The target is a DUF4268 domain-containing protein from Bacillota, and the sequence used may be a single domain of it.

Target sequence: MKEAHEEGNSFANVNPSKSNWISGFFGISGFKINCVANFDFAMVELYLGKVKKEENKKAFDMLIRYKDDIEKALGVSLVWSREDDMKTSKISYKLNNVSIKNETDWLQMAKFHAEWSKKFYDVIVPYLRNF

The binding site lay across several strands and their neighboring loops and helices, mixing hydrophobic patches with charged side chains. The binder was a 122-residue nanobody, numbered sequentially along its chain rather than by an antibody scheme.

Starting binder: EVQLQASGGGFVQPGGSLRLSCAASGSTFSNYAMGWFRQAPGKEREFVSAINAGGGGDSYYADSVKGRFTISRDNSKNTVYLQMNSLRAEDTATYYCAPLLFAVLNEEFGYWGQGTQVTVSS

Modelled complex:
């Protein structure tokens, strides 16, 4: 069960646009969309992880100015984690009450990852292109 | 850079014990479930153990290590541990730690790193 989640194949088909996201951002290397799975939730996370900390914090601070617009476009509240003590910053959204322990949850988790990685890419990433 | 550093491996006789550490730097890993994996020469990488996100998360073990290995984490140190007891020759492998993320999303990492070698031999 968990081995299926840890192999790339079980999640490979849910995020085809991620390759384009990485290759399409000239000068924005280090920004990624992570799909997280664990025992209590699935999560999609915009990961601001450039080499220089100040670039990550500037990107985060720019994005949060549009927090209300972004959340309205997505229809949900997000978790905005500046992480002042760390190099990286993160913005995330969770699907609660699913677990990689439960094989019957795997399809729901994969669908969540596919839907919300695309939504993050379509709604949030354009702000980073204009940054 | 953000990196995962596994350490604590070594040479040990059958029945012996080792404790592995996996320290993360550059980013907070407390929201990730973390896993230990191992790979012997000529074999595919296999799952060993995982621990859930947070400080009091559940753990899970491959059948081959249940009762002998214990996974734990200290989120204040951004570190995951694997206590390996009653080691056997078949536990010989390079051990890696990684967050439980889709590999395609994290292909430019570091996450598998160099690993730490565990050799169990009489």
């Amino acid at each position: 069960m968990k081995e299926a989640h840890e192999e790339g194949n079980s999640f490979a088909n849910v995020n085809p646009s991620k390759s384009n996201w990485i290759s399409g951002f000239f000068g924005i290397s280090g920004f990624k969309i992570n799909c997280v799975a664990n025992f209590d939730f699935a999560m999609v996370e915009l990961y601001l992880g450039k080499v220089k900390k100040e670039e990550n914090k500037k990107a985060f601070d720019m994005l949060i100015r549009y927090k209300d617009d972004i959340e309205k476009a997505l229809g949900v509240s997000l978790v905005w984690s500046r992480e002042d003590d760390m190099k990286t910053s993160k913005i995330s959204y969770k699907l609660n009450n699913v677990s990689i322990k439960n094989e019957t949850d795997w399809l729901q988790m994969a669908k969540f990852h596919a839907e919300w990685s695309k939504k993050f890419y379509d709604v949030i990433v354009p702000y980073l292109r204009n940054f | 850079e953000v990196q995962l550093q596994a350490s604590g491996g070594g040479f040990v006789q059958p029945g012996g014990s080792l404790r592995l550490s996996c320290a993360a730097s550059g980013s907070t890993f407390s929201n990730y479930a973390m896993g230990w994996f191992r790979q012997a020469p000529g074999k595919e990488r296999e799952f060993v153990s995982a621990i859930n996100a947070g400080g009091g998360g559940d753990s899970y073990y491959a059948d081959s290590v249940k009762g002998r290995f214990t996974i734990s984490r200290d989120n204040s140190k951004n570190t995951v541990y694997l206590q390996m007891n009653s080691l056997r020759a078949e536990d010989t492998a390079t051990y890696y730690c990684a967050p439980l993320l889709f590999a395609v999303l994290n292909e430019e990492f570091g996450y598998w790193g160099q690993g730490t070698q565990v050799t169990v031999s009489s």

All complexes described here were modeled, so every binding outcome is a prediction and not a measurement. Each variant was compared with the baseline, the best design up to that point.

## Variant 1: binder positions 101 and 109

Threonine in place of Leu101 and tyrosine in place of Phe109, both in CDR3, were together disfavored by the calculation. Leu101 had only grazed the target's Cys35 and Val36, and Phe109 its Lys32. Both mutations added a hydroxyl to a nonpolar position, but the variant had no reliable pose, and neither could be blamed alone.

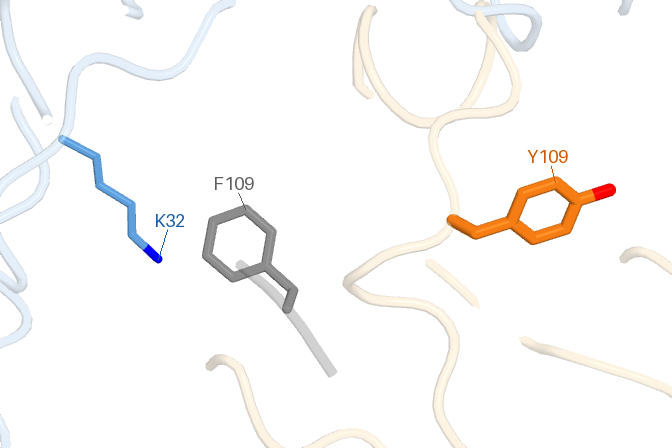
Tyrosine in place of Phe109 near target Lys32, with the old side chain gray, the new one orange and target residues blue. Throughout, dashed lines are the polar contacts of just the one model drawn; the discussion ignores those that don't recur across predictions.

## Variant 2: binder position 27

The calculation disfavored glycine in place of Ser27 in CDR1. The serine had rested against the target's Thr88 and hydrogen-bonded to both Thr88 and Lys90. Removing its hydroxyl and loosening the backbone may explain why no dependable pose emerged.

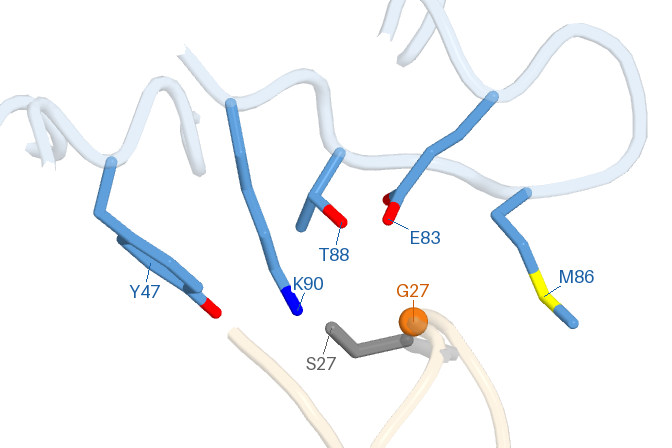
Glycine in place of Ser27, with target Thr88 and Lys90.

## Variant 3: binder position 32

Valine in place of Tyr32 in CDR1 was disfavored. The tyrosine had lain against the target's Val36 and Glu45 and hydrogen-bonded to Glu45. Valine has neither that reach nor a polar tip, and the model could not place the variant confidently.

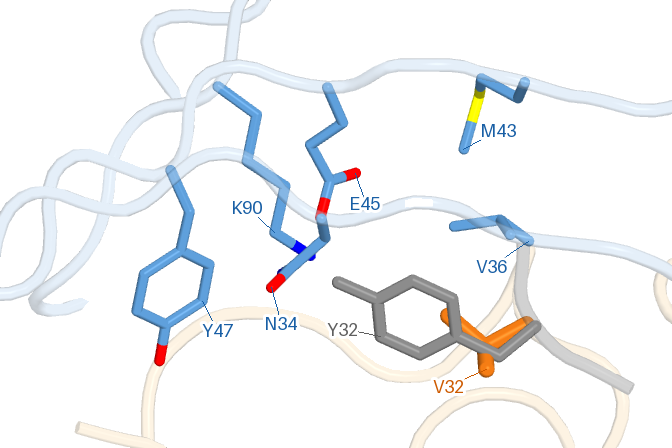
Valine in place of Tyr32, with target Val36 and Glu45.

## Variant 4: binder positions 28 and 105

With tryptophan in place of Thr28 in CDR1 and phenylalanine in place of Leu105 in CDR3, the variant was disfavored. Thr28 had made a backbone hydrogen bond to the target's Lys90, while Leu105 had leaned on its Lys18. Either larger ring might have crowded the interface, but the uncertain pose did not show which, if either, did.

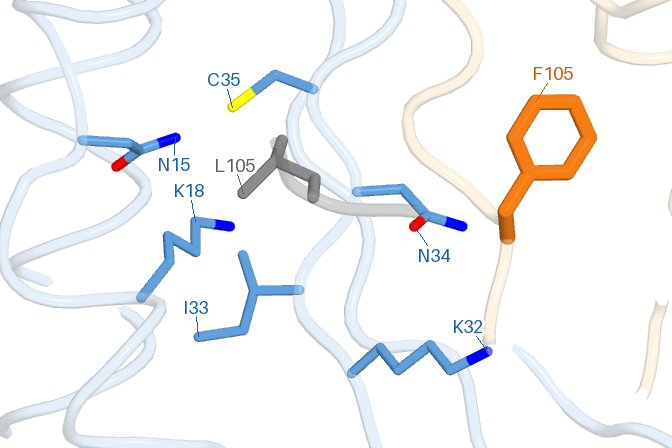
Phenylalanine in place of Leu105, with target Lys18 and Ile33.

## Variant 5: binder position 26

Tyrosine in place of Gly26 in CDR1 was disfavored by the calculation. The glycine had formed a backbone-to-backbone hydrogen bond with the target's Lys87, and the variant found no convincing pose. Such a close approach may leave little room for a side chain.

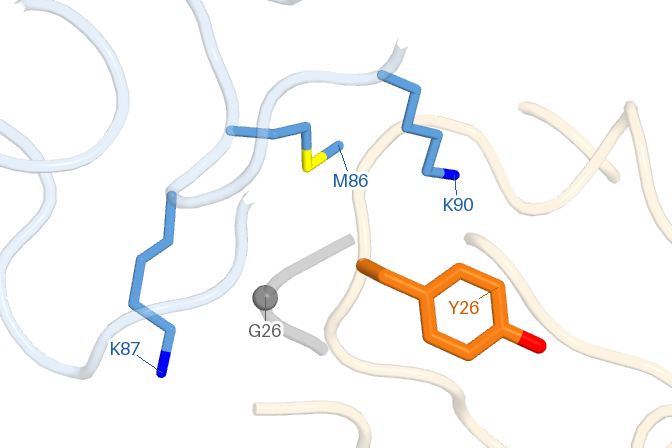
Tyrosine in place of Gly26, with target Met86 and Lys87.

## Variant 6: binder position 32

The calculation disfavored phenylalanine in place of Tyr32. This mutation kept the ring that had met the target's Val36 and removed only the hydroxyl, yet the pose became unreliable. That pointed to the hydrogen bond with target Glu45 as an important part of the tyrosine's role.

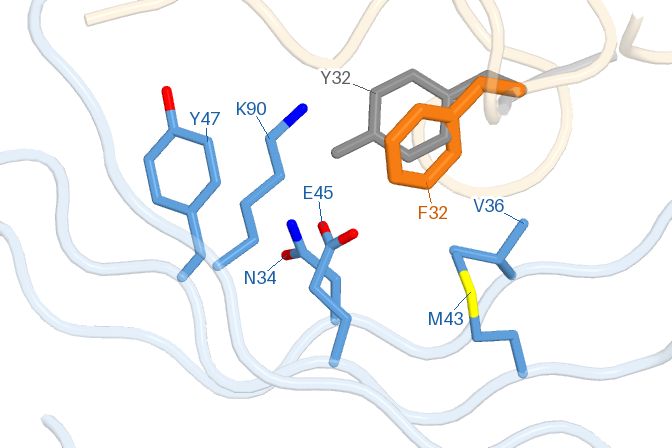
Phenylalanine in place of Tyr32, with target Val36, Glu45 and Lys90.

## Variant 7: binder position 26

Asparagine in place of Gly26 was disfavored. No trustworthy pose remained to show the backbone bond with target Lys87. Asparagine is smaller than tyrosine and tolerates unusual backbone angles, so the two results suggested a need for glycine's minimal size or its particular flexibility.

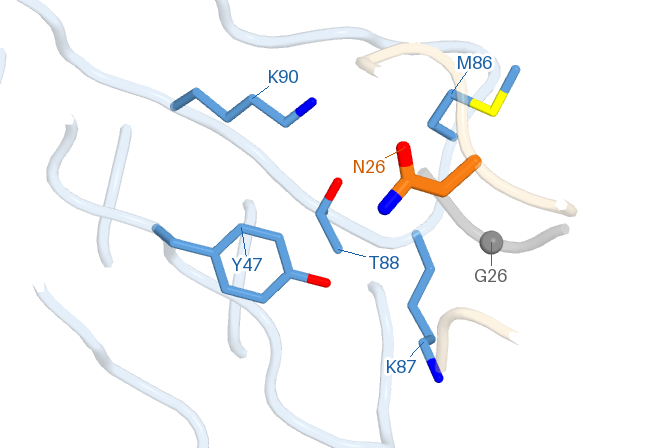
Asparagine in place of Gly26, with target Lys87 and Thr88.

## Variant 8: binder position 32

Isoleucine in place of Tyr32 was disfavored by the calculation. It offered more hydrophobic surface than valine, but no hydrogen bond for the target's Glu45, and its placement was again uncertain. Every replacement here had lacked the hydroxyl, and the original tyrosine stayed.

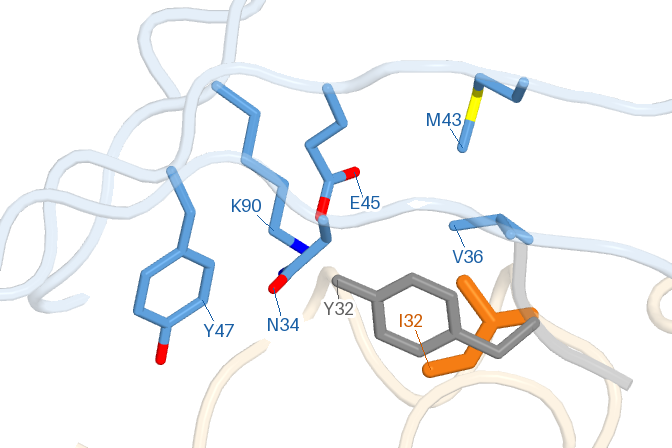
Isoleucine in place of Tyr32, with target Val36 and Glu45.

## Variant 9: binder position 106

The calculation favored serine in place of Asn106 in CDR3. The asparagine had only brushed the target's Asn34, whereas the serine settled against its Lys32 in a shifted pose. Binder Leu101 now met target Asn34, Leu105 reached target Tyr121, and Val104 formed a backbone hydrogen bond with target Ile33. The smaller side chain probably let the loop lie closer along the strand. Ser106 entered the baseline.

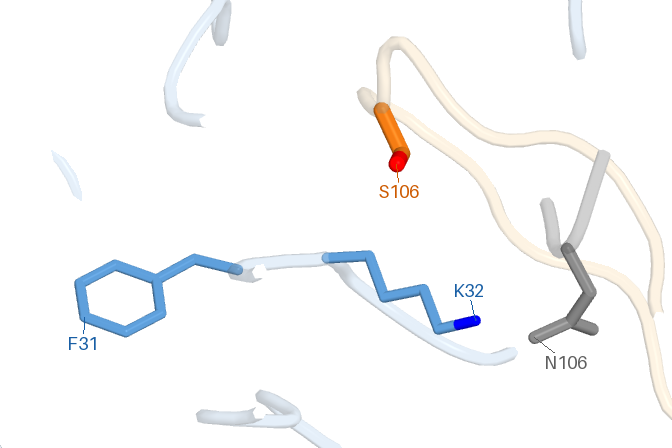
Serine in place of Asn106, with target Phe31 and Lys32.

## Variant 10: binder position 100

Methionine in place of Leu100 in CDR3 was strongly disfavored. The leucine had made only glancing contact with the target's Val36, Ala37 and Ile100, which did not explain the loss of a credible pose. Its branched shape may have helped support the loop itself.

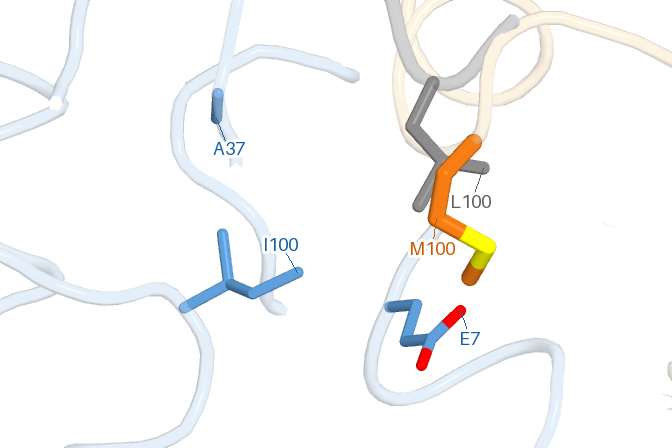
Methionine in place of Leu100, with target Ala37 and Ile100.

## Variant 11: binder positions 102 and 106

Serine in place of Phe102 with glutamine in place of Ser106, both in CDR3, was heavily disfavored by the calculation. Phe102 had both packed against and backbone-bonded to the target's Cys35, and Ser106 had touched its Lys32. The model gave no reliable pose. Lost hydrophobic bulk at one position, added length at the other, or both could have been responsible.

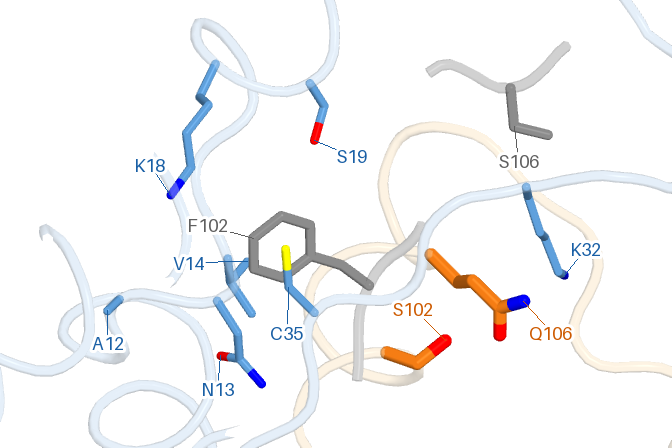
Serine in place of Phe102 and glutamine in place of Ser106, with target Lys32 and Cys35.

## Variant 12: binder position 50

Leucine in place of Ala50 in CDR2 was strongly favored. The alanine had made no consistent contact, while the leucine reached the target's Phe11 and Phe39, apparently filling a hydrophobic gap beside the two rings.

The pose shifted, bringing binder Asn31 against target Phe41, Ala53 against target Asn38 and Tyr60 against target Phe11. In exchange, binder Leu101 lost its packing with target Val36, Phe102 its packing with Cys35, and Val104 its backbone bond with Ile33. Leu50 joined Ser106 in the baseline.

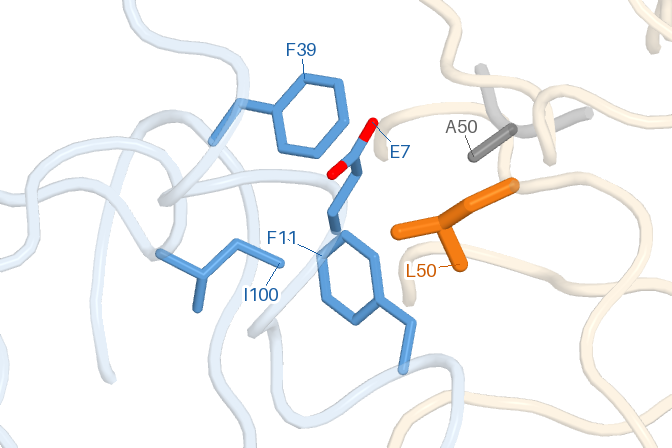
Leucine in place of Ala50, with target Phe11 and Phe39.

## Variant 13: binder positions 31 and 105

The calculation strongly disfavored leucine in place of Asn31 in CDR1 combined with valine in place of Leu105. Asn31 had touched the target's Phe41 and made a backbone hydrogen bond to its Asn38. Leu105 by now sat against target Ile22 and Ile33 and was backbone-bonded to the latter. Valine may have been too short for that patch, but the pose was uncertain and the two mutations were not separated.

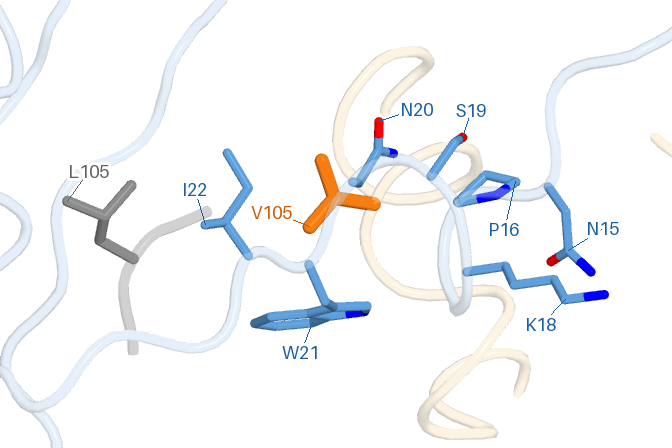
Valine in place of Leu105, with target Trp21 and Ile22.

## Variant 14: binder position 106

Aspartate in place of Ser106 was disfavored. Despite its negative charge, it only skimmed the target's Lys32 and Asn20, where serine had packed against Lys32. As the pose moved, binder Glu108 gained a salt bridge with that lysine, but Gly26 lost a backbone bond to target Thr88 and Val104 lost its contacts with target Trp21 and Ile22. Small size seemed to matter more here than complementary charge.

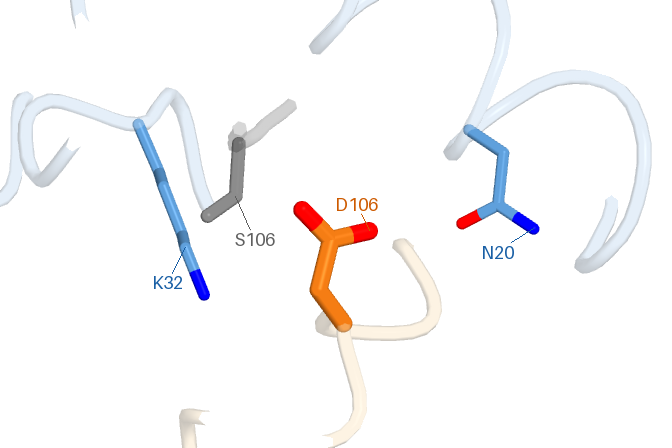
Aspartate in place of Ser106, with target Asn20 and Lys32.

## Variant 15: binder positions 31 and 102

Glutamate in place of Asn31 together with leucine in place of Phe102 was favored by the calculation. Glu31 kept the contacts with the target's Asn38 and Phe41, added packing with its Met43 and formed a salt bridge with its Lys94. Leu102 preserved the phenylalanine's backbone bond to target Cys35 and its packing with target Ala37, Ile100 and His113.

Elsewhere, binder Leu101 regained target Val36 and Glu107 lost its packing with target Gly27. The salt bridge was a plausible source of the gain, though neither mutation was tested alone. Both were carried forward.

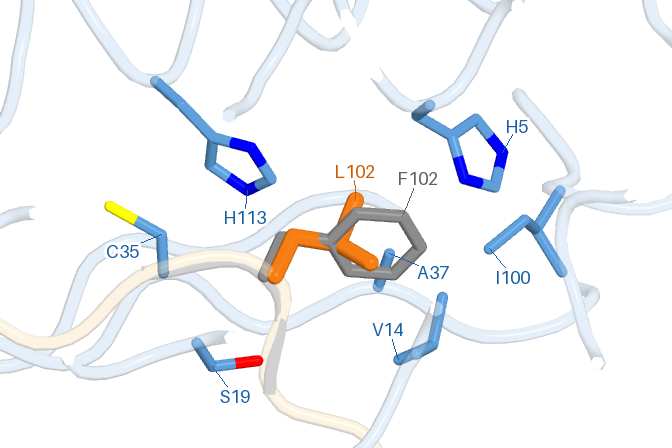
Leucine in place of Phe102, with target Cys35, Ala37, Ile100 and His113.

## Variant 16: binder positions 103 and 105

Glutamate in place of Ala103 and threonine in place of Leu105, both in CDR3, were together strongly disfavored. Ala103 had been packed and backbone-bonded against the target's Cys35, whereas Glu103 formed a salt bridge with its Lys32. Thr105 touched target Phe26, giving up the leucine's contacts with target Ile22, Ile33 and Ser117.

Binder Val104 took over the Ile22 contact and the Ile33 backbone bond, suggesting that the loop had slipped along the strand. Glu31 lost its packing with target Phe41 and Met43, and Leu102 with target Ala37. The new charge pair evidently did not compensate.

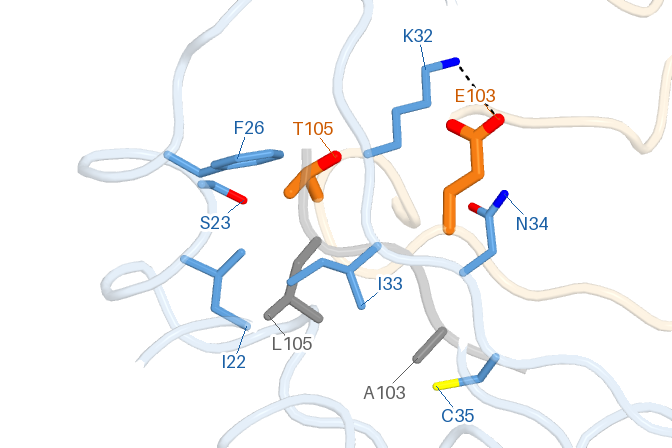
Glutamate in place of Ala103 and threonine in place of Leu105, with target Phe26, Lys32 and Cys35.

## The resulting design

The best design was variant 15, carrying Glu31, Leu50, Leu102 and Ser106. The calculation strongly favored it over the start, and its interface was predicted with confidence.

Final binder: EVQLQASGGGFVQPGGSLRLSCAASGSTFSEYAMGWFRQAPGKEREFVSLINAGGGGDSYYADSVKGRFTISRDNSKNTVYLQMNSLRAEDTATYYCAPLLLAVLSEEFGYWGQGTQVTVSS

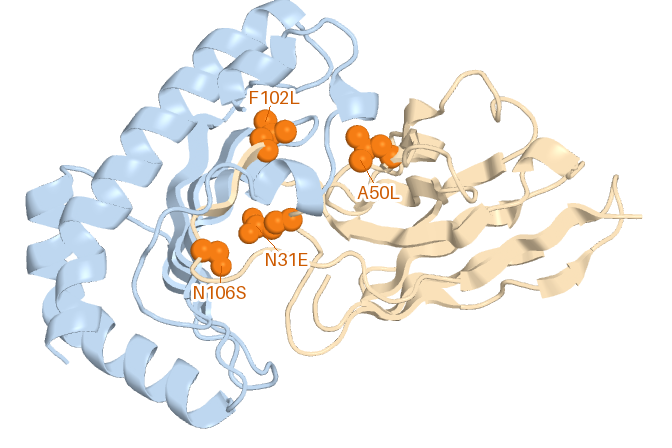
The final complex, with the target pale blue, the binder pale orange and the mutated side chains as orange spheres.

## What the target wants

In CDR1, the predictions favored Gly26 and Ser27 against the target's Lys87, Thr88 and Lys90, and a hydroxyl-bearing tyrosine at position 32 for target Glu45. Glutamate at position 31 suited target Lys94, although it was tested only in a pair. In CDR2, they strongly favored leucine over alanine at position 50, against target Phe11 and Phe39.

For CDR3, they favored close backbone pairing with target Ile33 and Cys35, leucine at position 100 and a small serine at 106. Paired mutations were also consistent with a need for sizeable hydrophobic side chains at 102 and 105 and a small one at 103.

The predictions argued against adding a side chain at position 26, removing the hydroxyl at 27 or 32, enlarging 106, or gaining a salt bridge to target Lys32 at the cost of packing and backbone bonds.